# Fitting a minibinder to a flavin reductase-like surface

How do you grip a surface where charged side chains sit among small nonpolar patches and exposed backbone? Covering the nonpolar patches pays, but every polar group that loses its water needs a new partner. That is the problem posed by our target, a flavin reductase-like domain-containing protein from Nitrososphaerota.

Here is the target: MRSRGFAAVSLLTAYHLLHPKPAILVISTDSSGRASGMIASWTTPVSHSPLLVGVSIAPARYTYQLVKSSREFTLNVLDSRYVKQVNFLGTVSGRNRDKLRESGLTIARSKKVKPPHVEEALAVLECAVEKEVEAGDHVFFIARVLEAYAKPEFFDEVYKPEKAKILMHLGGAYYTTVSDELITP

And here is our starting minibinder, 89 residues long: MSKKEELEKQIAEKQAELKALVKQLKQQEKLSVEEYKQLRIEAFDVNDQIDALVVEYYKVNGLDLGMNVINLGLSPEDQQVFDDSVMLQ

Modelled complex:
């Protein structure tokens, strides 16, 4: 049959075909306990039992060094109202500046891990690294979830789409969010 | 040369270095996987050096950088290539 309707996509950007993905704030600490982070769109659940998640991080990123050395991080799900803070945190290195403080987000102590979370998050996962897998120009960190919590206004077994306007990354500096509609089969 | 003028010169020199790296990144099809990976690492490192110089520049002038994005000296097209190839991956 004909293949009409498809056009080739450059392999330089073909991974955007797997977007939208949530723009997740990953936070870790340095050896002194100072926090920094980055935006990672390449996060995923990996296992139900044990509960594992994965985060793909380029080794050149400052946050890579923090996660590799501290073995701990938090994942922070953010509402689309924070798109400016997310883009800033995703495009600026924390090596030479305290970008979390500069973003104006509110740092809060976590329960089971040293890296803090942000109060503005809709949901938080506290993670401890179990494995690192080299994957081309990234390292895939597989981490056990030690604590998970969410604001009940926005999440009850699933996110409430009319309230939880999760910031979704399309690629580059382009973002979107979810519709209000809860779609059921 | 004042400290301010020294930093301005150093920033300009590193901005030129980054521009050359971005020009090479734009020719990805002529690069092996390892060469492309190494150029991204170098571009990240030069960006870190520009950041350090600009932070110092703001300090010596008594200014607060805030949430401002640091000017890397790239054209809008090259800035998008850098963001897409280096920062937003």
């Amino acid at each position: 049959m004909r293949s009409r309707g498809f056009a080739a996509v450059s392999l330089l950007t073909a991974y955007h075909l797997l977007h939208p993905k949530p723009a997740i704030l990953v936070i870790s600490t340095d050896s002194s306990g100072r926090a920094s982070g980055m935006i990672a769109s390449w996060t995923t659940p990996v296992s139900h039992s044990p509960l594992l998640v994965g985060v793909s991080i380029a080794p050149a990123r400052y946050t890579y060094q923090l996660v590799k050395s501290s073995r701990e991080f938090t994942l922070n799900v953010l509402d689309s109202r924070y798109v400016k803070q997310v883009n800033f945190l995703g495009t600026v290195s924390g090596r030479n500046r305290d970008k979390l403080r500069e973003s104006g987000l509110t740092i809060a102590r976590s329960k089971k891990v040293k890296p803090p979370h942000v109060e503005e998050a809709l949901a938080v996962l506290e993670c401890a690294v179990e494995k690192e897998v080299e994957a081309g120009d990234h390292v895939f960190f597989i981490a056990r979830v030690l604590e998970a919590y969410a604001k009940p206004e926005f999440f009850d077994e699933v996110y409430k789409p009319e309230k939880a306007k999760i910031l979704m990354h399309l690629g580059g500096a382009y973002y979107t969010t979810v519709s209000d509609e809860l779609i059921t089969p | 040369m004042s400290k301010k003028e020294e930093l301005e010169k150093q920033i300009a020199e590193k901005q030129a270095e980054l521009k050359a790296l971005v020009k090479q990144l734009k020719q990805q099809e002529k690069l092996s996987v390892e060469e492309y990976k190494q150029l991204r690492i170098e571009a990240f490192d030069v960006n870190d050096q520009i950041d350090a110089l600009v932070v110092e520049y703001y300090k010596v002038n008594g200014l607060d950088l805030g949430m401002n994005v640091i000017n890397l000296g790239l054209s809008p097209e090259d800035q998008q290539v850098f963001d897409d190839s280096v920062m937003l991956q």

Every structure and binding outcome here is a prediction, untested by experiment. A script picks replacements in the binder, and each candidate is built on the running best and compared with it.

## The helices and the connecting loop

We begin with V55M/Q80R/D84F. Val55, on helix 2, grazes target Asn96. On helix 3, Gln80 brushes target Tyr174, and Asp84 lies near target Tyr15 and Gly172. The modelled interface after these replacements is plausibly less stable, so we keep the starting design. The binder cannot be placed reliably, which leaves no contacts to explain why.

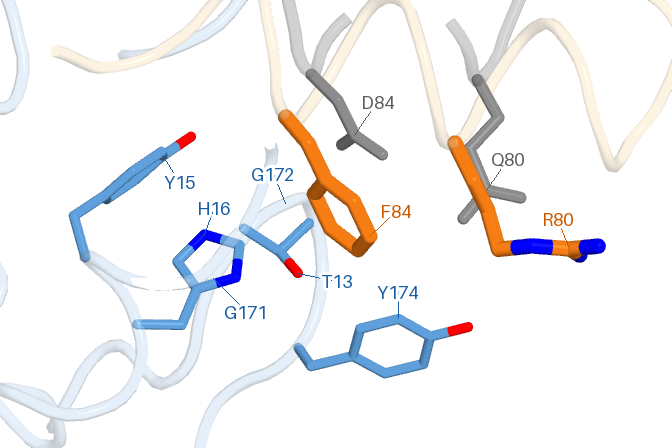
D84F and Q80R near target Tyr15, Gly172 and Tyr174, with old side chains gray, new ones orange and target residues blue. Here and below, any dashes link polar atoms that lie close in one sampled model; some don't hold up in repeat predictions, and the text doesn't count them.

Next is D51S/N68Q. Asp51, on helix 2, skims target Ser93 and Asn96, while Asn68, in the connecting loop, has a backbone hydrogen bond to target Arg97. The predicted change in binding is essentially none, and the starting design stays. Gln68 keeps that bond, probably because it depends little on the side chain, and Ser51 makes only glancing contact.

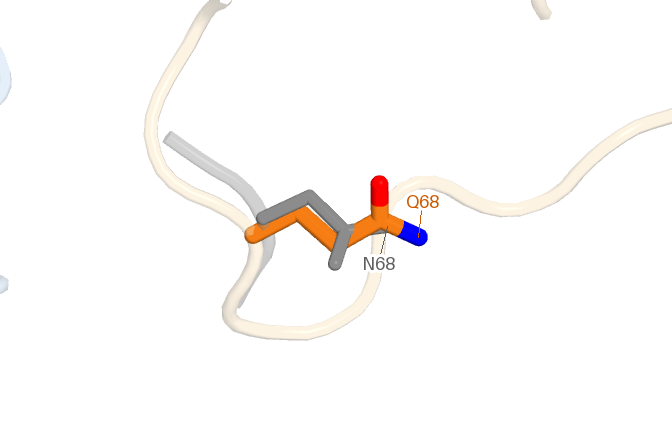
N68Q, with no target residue close enough to be drawn.

Now take Q28M/F44M. Gln28, on helix 1, rests against target Leu12, and Phe44, on helix 2, against target Ala60 and Arg61. This variant is predicted to leave the binder better able to bind, and becomes the running best. Met28 stays on Leu12 and Met44 on Ala60, which binder Ile41 now reaches too. Methionine may suit a leucine neighbour better than glutamine does, but we cannot divide the credit.

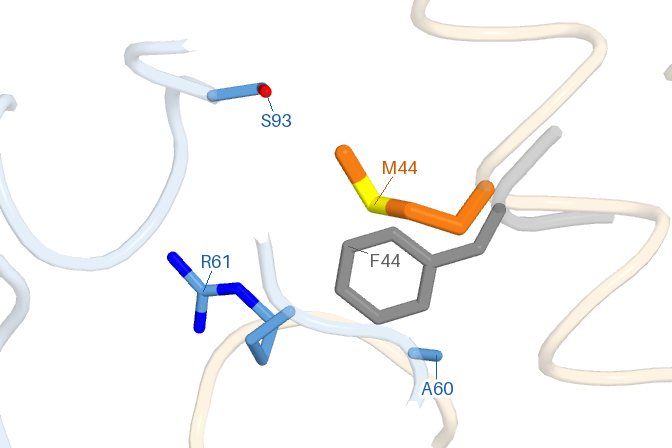
F44M beside target Ala60, Arg61 and Ser93.

Consider Y36M/I41F/V69A. On helix 2, Tyr36 grazes target Asp137 and Ile41 sits on target Ala60; Val69, in the loop, has no lasting partner. The computed strength of binding grows, and we carry all three forward. Phe41 covers target Pro59 as well as Ala60, while Met36 and Ala69 make no steady contact. The broader ring is a plausible cause, though it is not tested alone.

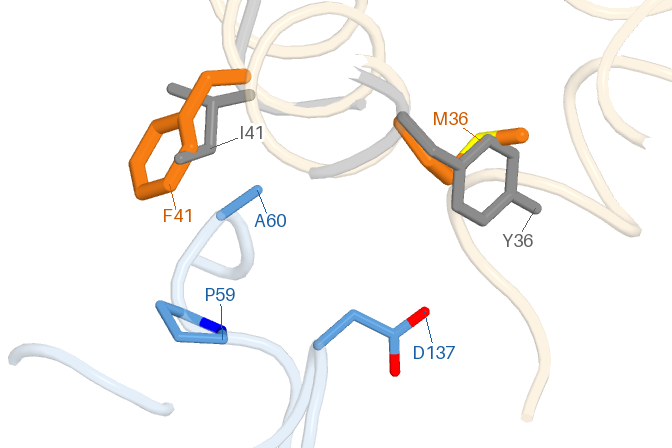
I41F and Y36M with target Pro59, Ala60 and Asp137.

What about R40H/Q80F/Q89Y? Arg40, on helix 2, forms a salt bridge with target Asp137, Gln80 brushes target Gly172 and Ala173, and the terminal Gln89 leans on target Trp42. Applied to this binder, the set is predicted to be highly detrimental, so we drop it. His40 and Tyr89 both lose their partners, and the binder shifts, with Phe80 against target Leu12 and Thr13. That new packing apparently cannot repay the losses.

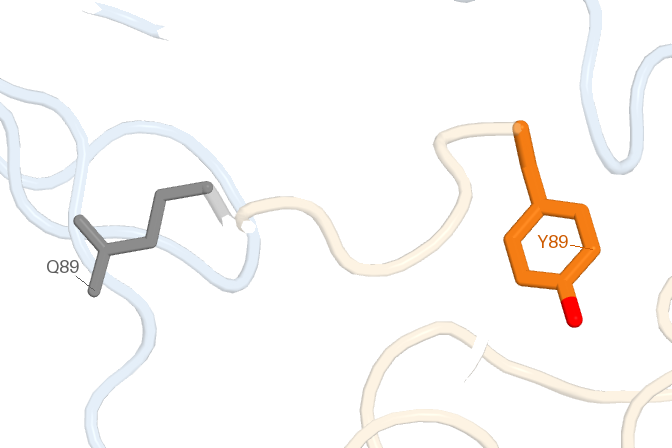
Q89Y, with the old binder laid onto the new pose and no target residue near enough to draw.

## Helix 2 and target Asp137

We turn to K4A/R40Q/D51S. Lys4, on helix 1, has no steady target contact, Arg40 pairs with target Asp137, and Asp51 skims target Ser93 and Asn96. The modelled interface is plausibly more stable, giving us a new running best. Gln40 both hydrogen-bonds to Asp137 and lies against it, and binder Asp84 gains a backbone hydrogen bond to target Tyr15. Ala4 has no lasting partner and Ser51 only grazes target Arg97, so glutamine is the likeliest contributor, though that is an inference.

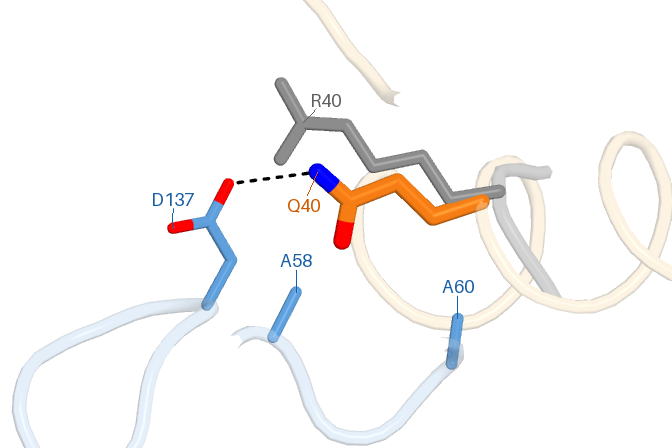
R40Q with target Ala58, Ala60 and Asp137.

Q40A trims that glutamine, the partner of target Asp137, to a methyl group. The variant is expected to leave the binder far less able to bind, and Gln40 stays. Alanine merely brushes target Ala60, and the contact that binder Met36 has by now made with Asp137 also disappears. This single replacement suggests that the position needs reach and a hydrogen-bonding tip.

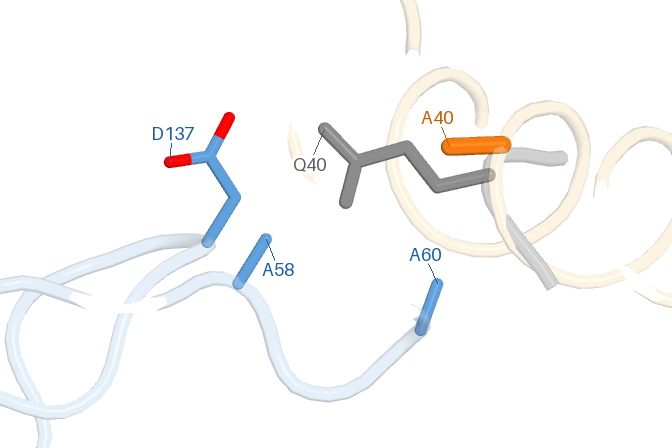
Q40A with target Ala58, Ala60 and Asp137.

## Helix 3 and the tail

S85H changes a helix 3 serine that lightly touches target Leu12. The predicted strength of binding shrinks, so we keep serine. His85 only skims target Leu12 and Tyr15. Nearby, binder Val86 loses its backbone hydrogen bond to target Arg61, and binder Leu88 leaves target Thr91 and Ala173. The larger side chain may unsettle the end of the helix.

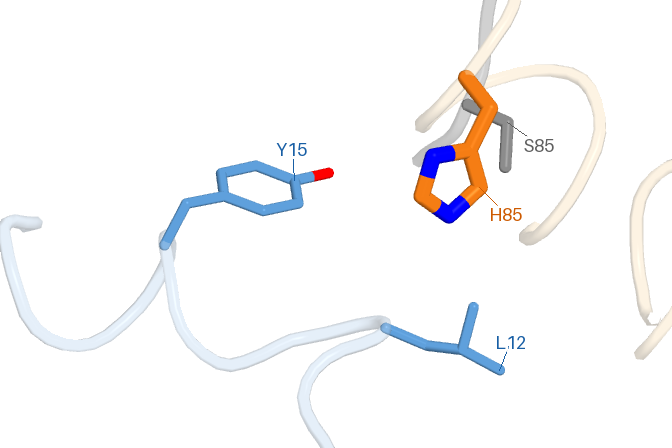
S85H beside target Leu12 and Tyr15.

In D84E/M87Y, the outgoing Asp84 hydrogen-bonds with target Tyr15 and Gly172, while Met87 rests on target Thr91 and has a backbone hydrogen bond to target Arg61. The pair is predicted to be detrimental to binding and is set aside. Tyr87 actually reaches more of the target, including Gly90, Val92 and the Ser93 backbone. But Glu84 loses its hydrogen bonds and binder Gln40 releases target Asp137, which may outweigh that gain.

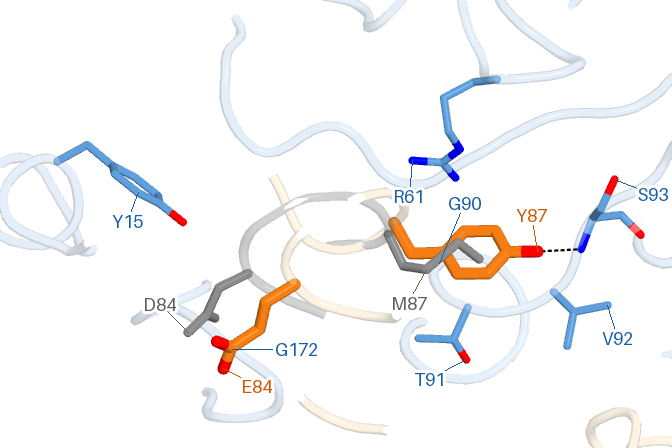
M87Y and D84E among target Tyr15, Arg61, Thr91, Ser93 and Gly172.

Next comes M67K/L88K. In the loop, Met67 nestles among target Lys84, Gln85, Phe88 and Ser103; in the tail, Leu88 covers target Gly90, Thr91, Gly172 and Ala173. The computed interface is plausibly less stable, and neither lysine is kept. Lys67 makes only faint contact, while Lys88 hydrogen-bonds to target Asn87, Tyr175 and the Gly172 backbone. Those bonds probably cannot offset the lost packing and the cost of taking charges out of water.

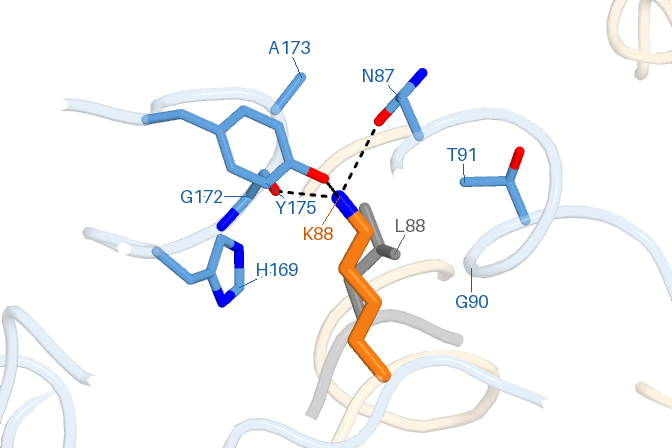
L88K with target Asn87, Thr91, Gly172 and Tyr175.

M87L acts alone on the methionine that meets target Arg61 and Thr91. Predicted binding shows no real change, so the running best stands. Leu87 preserves both the backbone bond and the packing, suggesting that another nonpolar side chain of similar size can do this job.

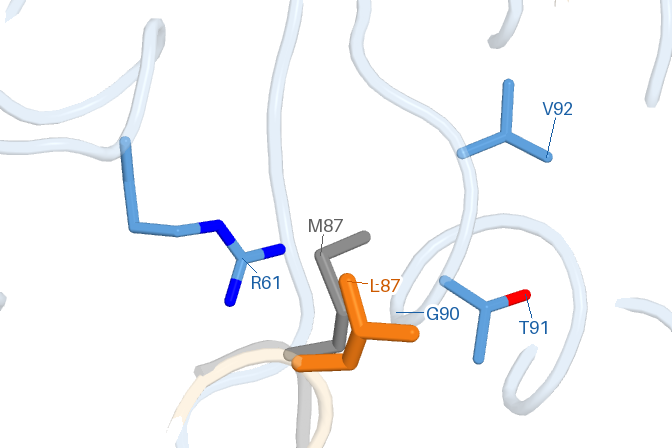
M87L with target Arg61, Gly90, Thr91 and Val92.

K37M/M87E changes the same methionine together with Lys37, which lies against target Asp137 from helix 2. This candidate is expected to be far less able to bind, and we discard it. Yet Glu87 forms a salt bridge with target Arg61, and Met37 adds contact with target Pro59. The cost may lie next door, where binder Asp84 loses its hydrogen bonds and binder Leu88 slips off target Thr91.

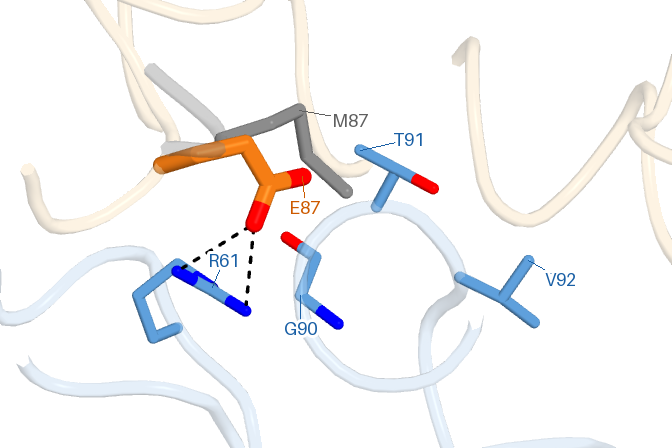
M87E with target Arg61, Gly90, Thr91 and Val92.

## The loop and its flanking helices

Now F41L/G66Y. Phe41 spans target Pro59 and Ala60, and Gly66, in the loop, sits close to target Phe88, Arg97 and Glu102. The modelled strength of binding shrinks sharply, so the running best is unchanged. Leu41 holds only Ala60, and Tyr66 just grazes Glu102. Either the lost ring or the loss of glycine's backbone freedom could be responsible.

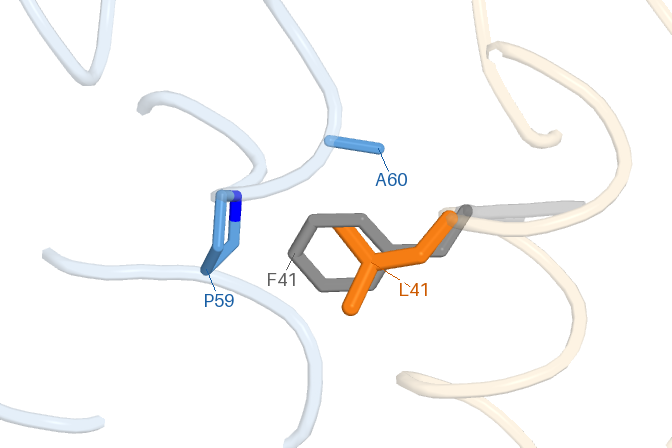
F41L beside target Pro59 and Ala60.

I70P replaces a loop isoleucine that brushes target Arg97. It is predicted to be beneficial for binding, and we carry it forward. Pro70 only skims target Val92 and Arg97, but binder Asn68 regains its backbone hydrogen bond to Arg97. Proline restricts the backbone and may hold the loop in a suitable shape.

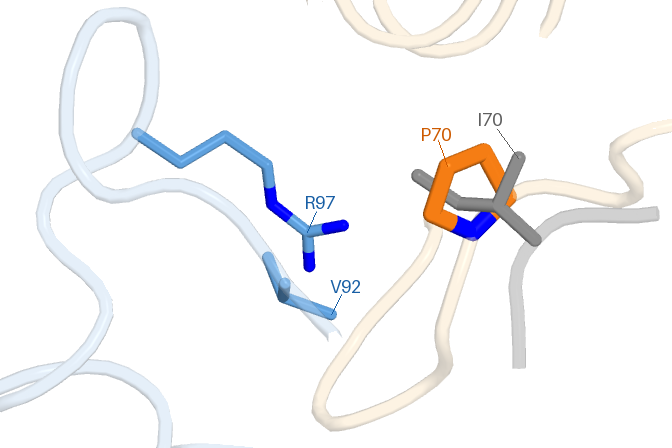
I70P near target Val92 and Arg97.

Then we have P70W/V86Q/Q89I. Pro70 lies near target Val92 and Arg97, and Val86 has a backbone hydrogen bond to target Arg61. Gln89 pairs backbone to backbone with target Ser41 and Trp42, rests on that tryptophan and hydrogen-bonds to target His138. The predicted interface is plausibly much less stable, and we keep none of these. Trp70 settles on Val92 and Gln86 retains the backbone bond, but Ile89 moves to target His169 and Tyr175. Losing the terminal hydrogen bonds is a likely cause, though not an isolated one.

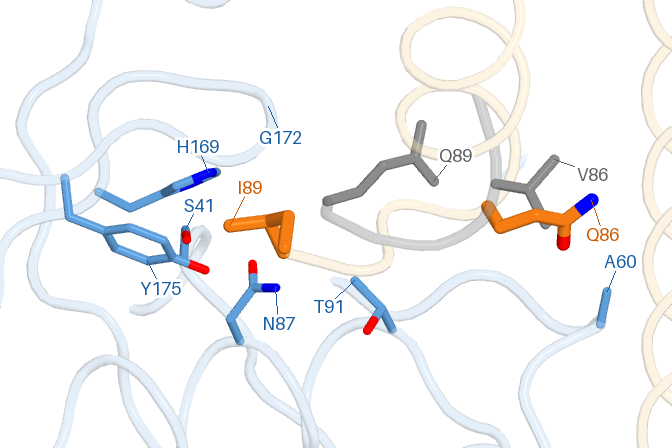
Q89I and V86Q near target Ser41, Ala60, His169 and Tyr175, with the old binder laid onto the new pose.

## The whole interface

The overall best carries K4A/Q28M/Y36M/R40Q/I41F/F44M/D51S/V69A/I70P. Its interface is confidently modelled, and it is predicted to bind far better than the start.

Its sequence is: MSKAEELEKQIAEKQAELKALVKQLKQMEKLSVEEMKQLQFEAMDVNDQISALVVEYYKVNGLDLGMNAPNLGLSPEDQQVFDDSVMLQ

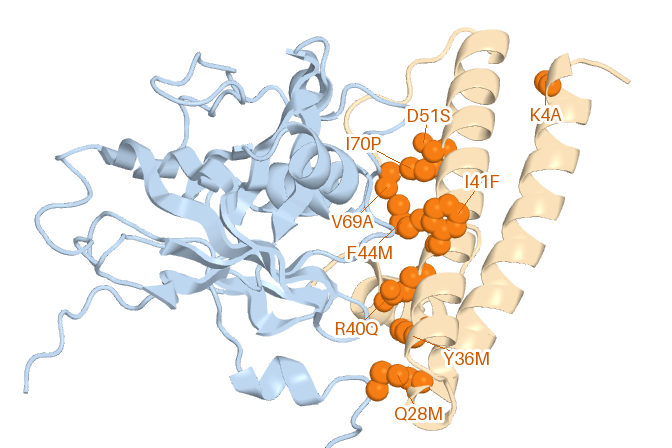
The final complex, with the target pale blue, the binder pale orange and side chains that differ from the start as orange spheres.

So what does this target want? Along the first two helices, the predictions favor designs with nonpolar cover: binder Met28 on target Leu11 and Leu12, and binder Phe41 and Met44 around target Ala60. Facing target Asp137, they strongly favor glutamine over alanine at binder position 40. Binder Asp48, never varied, supplies a salt bridge to target Arg95.

In the loop, they favor proline at 70, in a design that keeps Met67 against target Phe88 and backbone bonds from Gly66 and Asn68 to target Arg97. Toward the binder's end, they favor a short, hydrogen-bonding Asp84, a small Ser85, methionine or leucine at 87, a nonpolar Leu88 over target Thr91, and a polar Gln89 by target Trp42 and His138. Several of these preferences rest on grouped replacements and remain tentative.

With the same caution, the predictions argue against charges at binder positions 67, 87 and 88, and against bulk at 66 and 85. A new salt bridge or hydrogen bond can accompany weaker predicted binding, so always ask what the neighbouring residues give up.